Substitutions in a minibinder against a gene transfer agent family protein

The target is a gene transfer agent family protein: MRPARSFVWPAGEHDFCLGIGELRALEQRSDAGCFVILTRLLTSQWKIDDVLQPIRLGLIGGGMDEREAQRTIDRALEIASPYSLAVPAATILHSFLMWDEEADQPGELKAGTEKAARRSRTEKQDGPSST

Starting binder: SEGLTREEQLEEMKRKMKSGEISKEELLEMIREALKKELKRVDGMSEAEAEADVQENDSDDPASKEGVRQALENQPDEMIDVTVNFVFKAMRAN

Every structure and outcome here is a computed prediction, with nothing measured in a lab.

1. The first round tries L39V in binder helix 2, where the leucine has no lasting target contact. Predicted affinity falls relative to the starting sequence, which remains the working design. The valine meets target F35, but the binder shifts and its V68 leaves target T43. That rearrangement may cost more than the new contact returns.

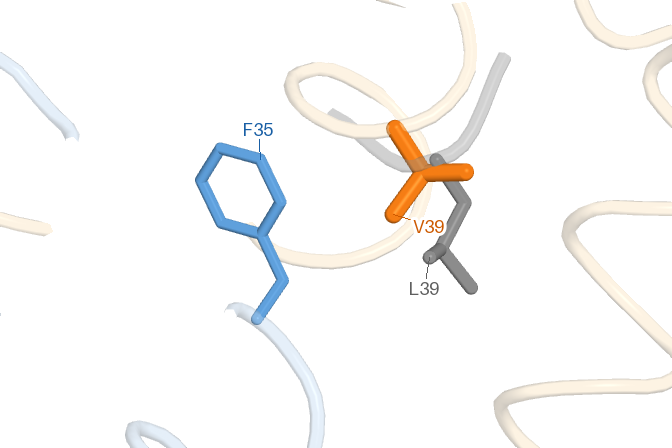
L39V beside target F35, with the old side chain gray, the new one orange and the target's residues blue. Here and below, any dashes link polar atoms that lie close in one sampled model; the text goes by what most predictions agree on, which may be fewer bonds.

2. V42M replaces a helix 2 valine resting on target F35. The variant is predicted to bind on par with the working design and is not kept. Methionine covers the same ring, so either hydrophobic side chain seems adequate. Elsewhere, binder R92 gains a salt bridge to target E101, while some packing on target L42 and T43 is lost.

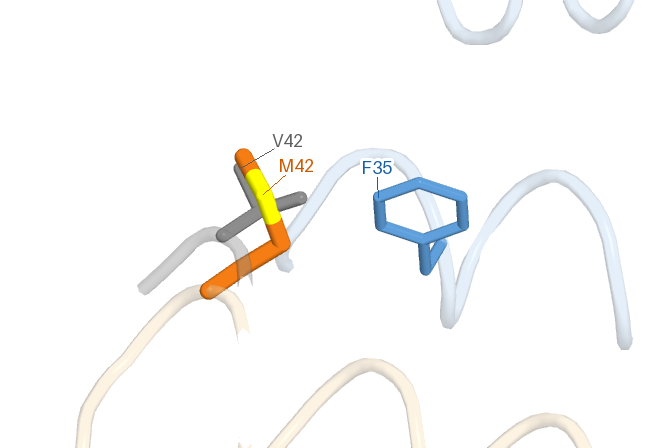
V42M with target F35.

3. R92G removes a helix 5 arginine that has no regular partner on the target. The modelled complex appears about as stable as before, and the working design keeps arginine. Glycine finds no partner either, suggesting that this side chain contributes little.

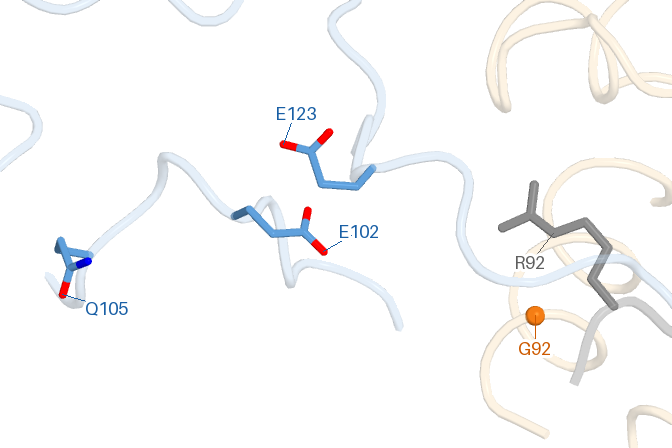
R92G with target E102, Q105 and E123.

4. E11A and K89A come together. Binder E11 in helix 1 is off the interface, while K89 in helix 5 lies against target M98 and forms a salt bridge with D100. Predicted affinity stays level, and neither is retained. The new A89 touches target E101, and binder E7 reaches target P106. The salt bridge looks dispensable, unless these contacts compensate.

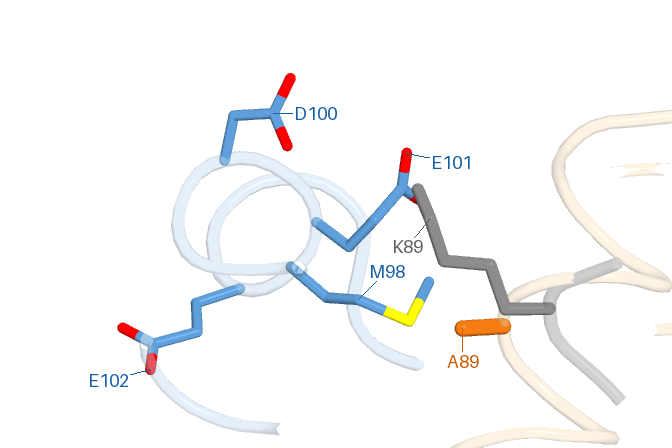
K89A with target M98, D100, E101 and E102.

5. Q75R changes a loop glutamine that hydrogen bonds to target S44 and the backbone of target L42. Binding is predicted to be far looser, so glutamine stays. Arginine keeps the backbone bond but loses S44, and binder T83 comes off target L42. A longer, charged side chain probably fits poorly where the neutral amide sits.

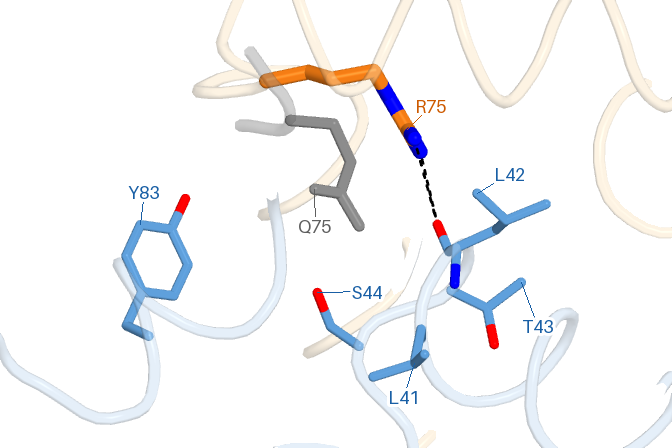
Q75R with target L41, L42, T43, S44 and Y83.

6. E7A trims a helix 1 glutamate that only grazes target K110. The computed complex appears as stable as with the working design, which stands. Alanine makes no lasting contact, so that brush with lysine probably matters little. Binder T83 again leaves target L42, suggesting that this loss alone does not explain round 5.

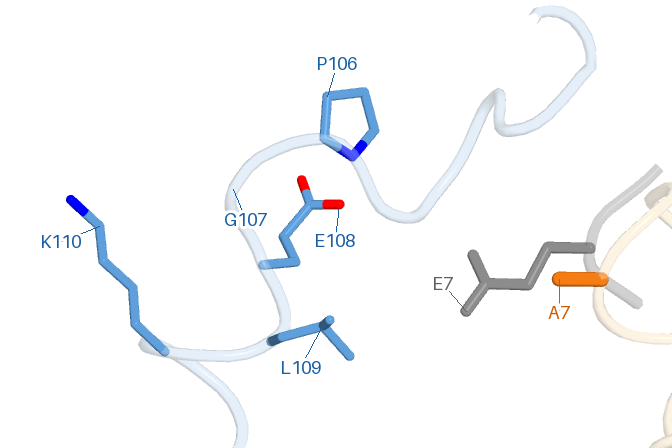
E7A with target residues P106 through K110.

7. G67R in helix 4 is paired with N85E in helix 5. The glycine has no steady partner, and the asparagine just brushes target H94. Predicted affinity rises, and both substitutions enter the working design. The contacts do not explain why: R67 stays off the target, and E85 still only brushes H94. Both new residues generally favor helices more than the old ones, which might help, but neither can be credited alone.

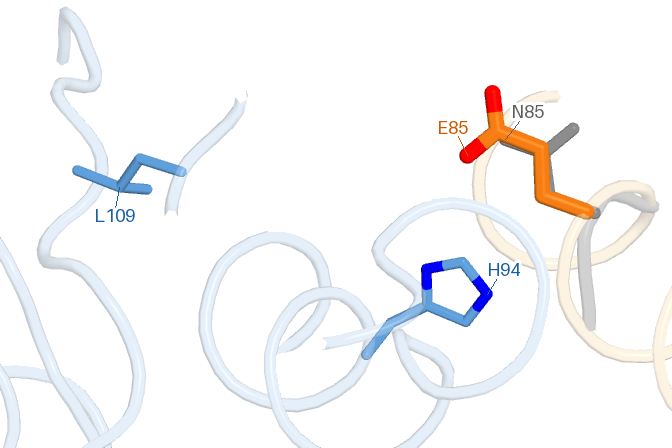
N85E with target H94 and L109.

8. This round combines L35F and N74Q. Binder L35 in helix 2 nestles against target F35, V36 and T39, while N74 in helix 4 skims target Y83. Binding is expected to be looser, and the pair is dropped. Q74 makes a backbone hydrogen bond with Y83, but the new phenylalanine and binder I31 both lose target T39, and binder V82 loses target L42. The ring may be too bulky here, though its effect is not isolated.

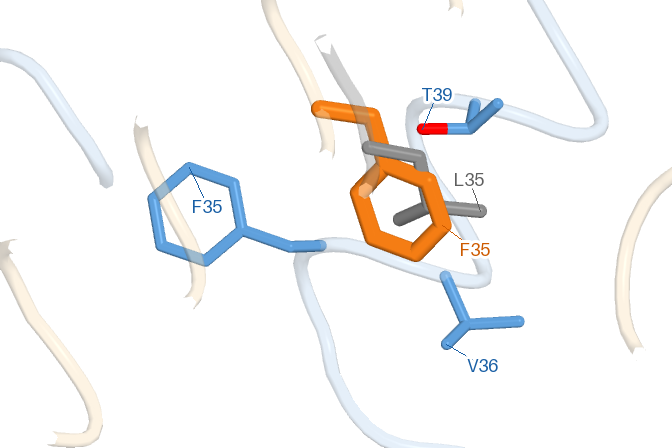
Binder substitution L35F with target F35, V36 and T39.

9. R6P and S59P put prolines in helix 1 and a loop. The arginine lightly touches target E101 and E102, and the serine grazes target Q45. The modelled complex appears more stable, so both are carried forward. Neither proline holds a target contact, leaving the gain unexplained at the interface. One or both may stiffen the backbone in a useful shape.

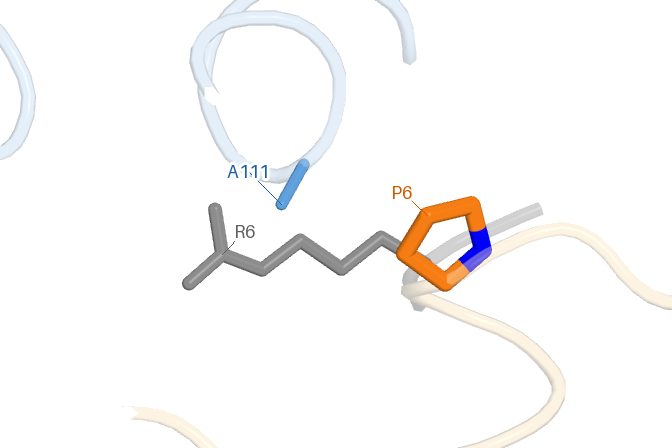
R6P with target A111, the old binder overlaid on the new pose.

10. Q75A and R92A remove the glutamine bonded to target L42 and S44, along with the unengaged helix 5 arginine. Predicted affinity stays level, and the working design is unchanged. A75 merely skims target Y83, but the binder repositions and its D58 hydrogen bonds to target Q45. A small residue at 75 may permit a compensating arrangement that arginine does not.

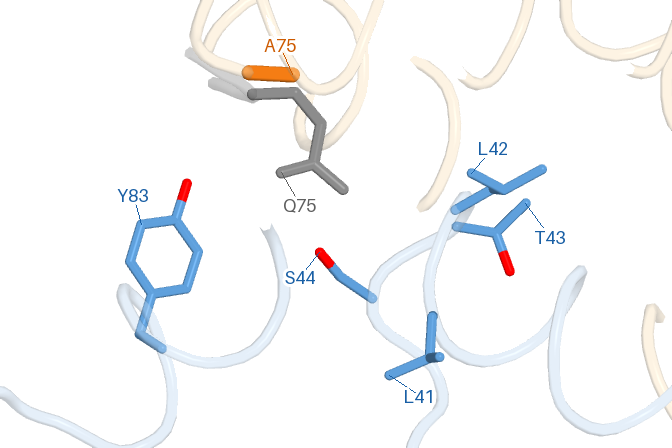
Q75A with target L41, L42, T43, S44 and Y83.

11. I31R replaces a helix 2 isoleucine seated on target T39 and T43. The variant is predicted to bind much more loosely and is set aside. Arginine retains only T43. Although binder M79 gains target L41, binder L35, V82 and F86 lose target V36, T91 and T39, respectively. A long, charged side chain likely disrupts this largely nonpolar packing.

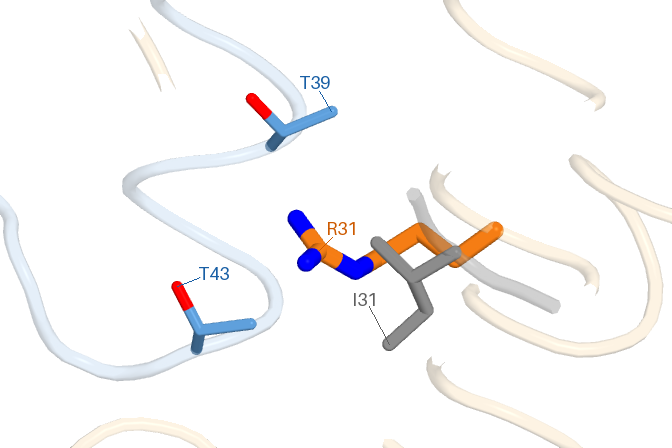
I31R with target T39 and T43.

12. R41N alters a helix 2 arginine with no persistent target contact. The complex appears equally stable in the prediction, so R41 remains. Asparagine is also unengaged, which probably explains the tolerance, and binder F86 loses target H94 at no evident cost.

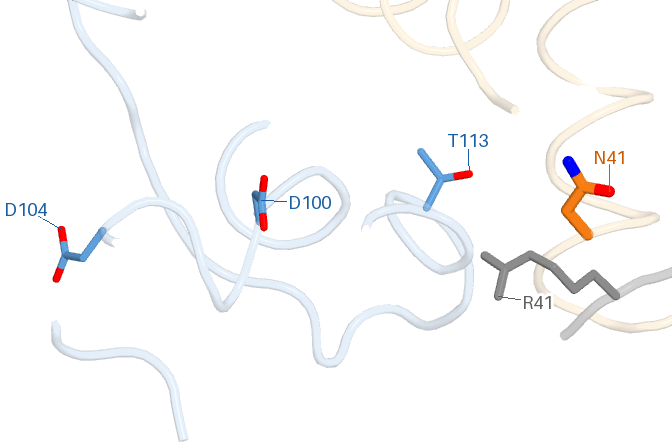
R41N with target D100, D104 and T113.

13. E7D and R92A shorten side chains in helices 1 and 5, neither of which currently engages the target. Computed affinity holds level, and neither is adopted. The replacements also make no steady contact, consistent with both positions being peripheral.

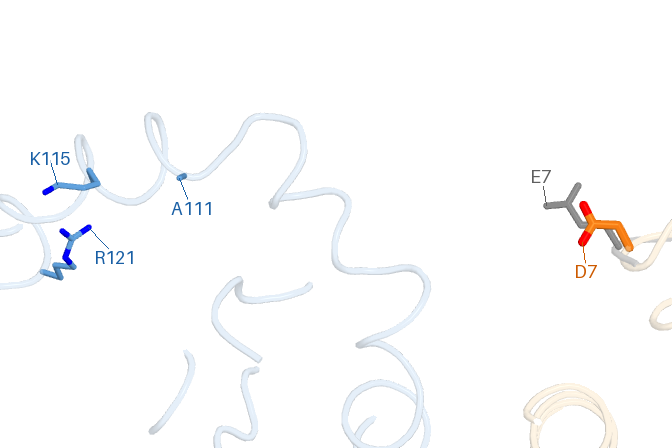
E7D with target A111, K115 and R121.

14. D58L swaps a loop aspartate that only just reaches target Q45. Binding is predicted to be tighter, and L58 joins the working design. Leucine lies across target T39 and T43, while binder I31 and F86 give up T39. It probably covers the threonine methyl groups better than a carboxylate, which is costly to withdraw from water.

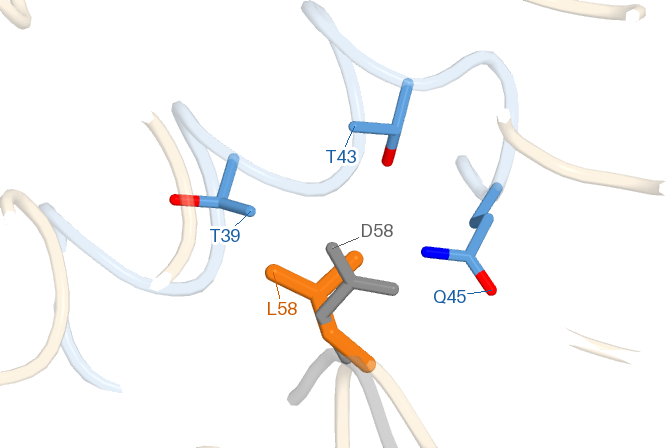
D58L with target T39, T43 and Q45.

15. Q75L is combined with M79F in helix 5. The glutamine now hydrogen bonds to target S44 and the backbones of L41 and L42, while the methionine sits among target L42, A86, V87 and A90. The modelled complex appears far less stable, and both are discarded. L75 makes only glancing contacts, F79 trades target A90 for L41, and the binder shifts, its V82 leaving target H94. Leucine's bulk without hydrogen bonds, the rigid ring, or both could be responsible.

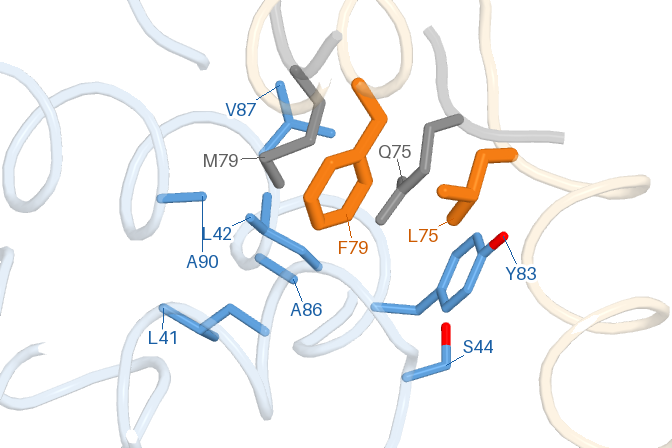
Q75L and M79F with target L41, L42, S44, Y83, A86, V87 and A90.

16. E85D and R92A change helix 5 residues in marginal contact with target H94 and E101, respectively. Predicted affinity stays level, so neither is kept. The binder shifts, D85 leans on H94 and hydrogen bonds to it, and A92 has no partner. Aspartate's weaker preference for helices may offset the new bond.

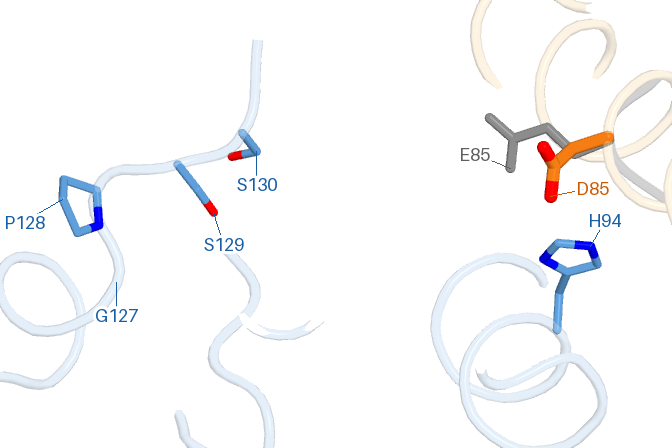
E85D with target H94 and G127 through S130.

The best design overall is the one from round 14. It carries R6P, D58L, S59P, G67R and N85E, has a confidently modelled interface, and is predicted to bind far better than the start.

Final binder: SEGLTPEEQLEEMKRKMKSGEISKEELLEMIREALKKELKRVDGMSEAEAEADVQENLPDDPASKERVRQALENQPDEMIDVTVEFVFKAMRAN

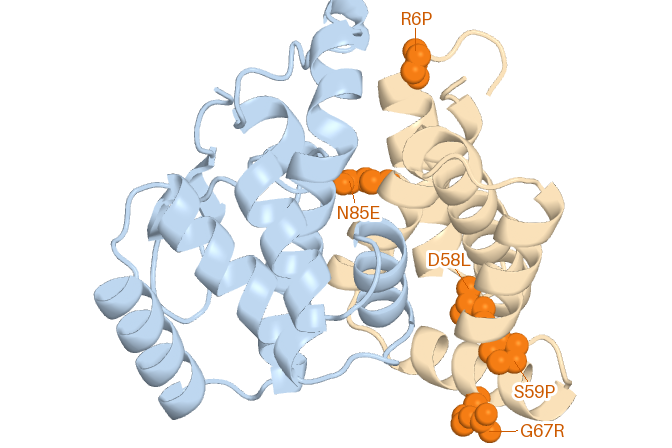
The whole final complex, with the target pale blue, the binder pale orange and side chains that differ from the start as orange spheres.

For this target, the predictions favor hydrophobic coverage of two helices. On the first, binder I31, L35, L58 and V68 cover target V36, T39 and T43, while binder L35, E38 and V42 meet target F35. Aliphatic side chains suit this patch, notably isoleucine at 31 and leucine at 58, and position 42 accepts valine or methionine. Binder M79, V82 and F86 bridge from target L42 to the second helix, along target A86, V87, A90, T91 and H94, offering flexible, small branched and aromatic side chains, respectively.

At binder position 75, the predictions favor a neutral glutamine that bonds to the target backbone and S44, although alanine is tolerated alongside R92A. They argue against arginine at 31 or 75 and valine at 39. Phenylalanine at 35 or 79 and leucine at 75 are suspect, though each appears only in a pair. Away from the main contacts, G67R with N85E and R6P with S59P are favored, while gaining or losing a peripheral salt bridge brings little predicted change.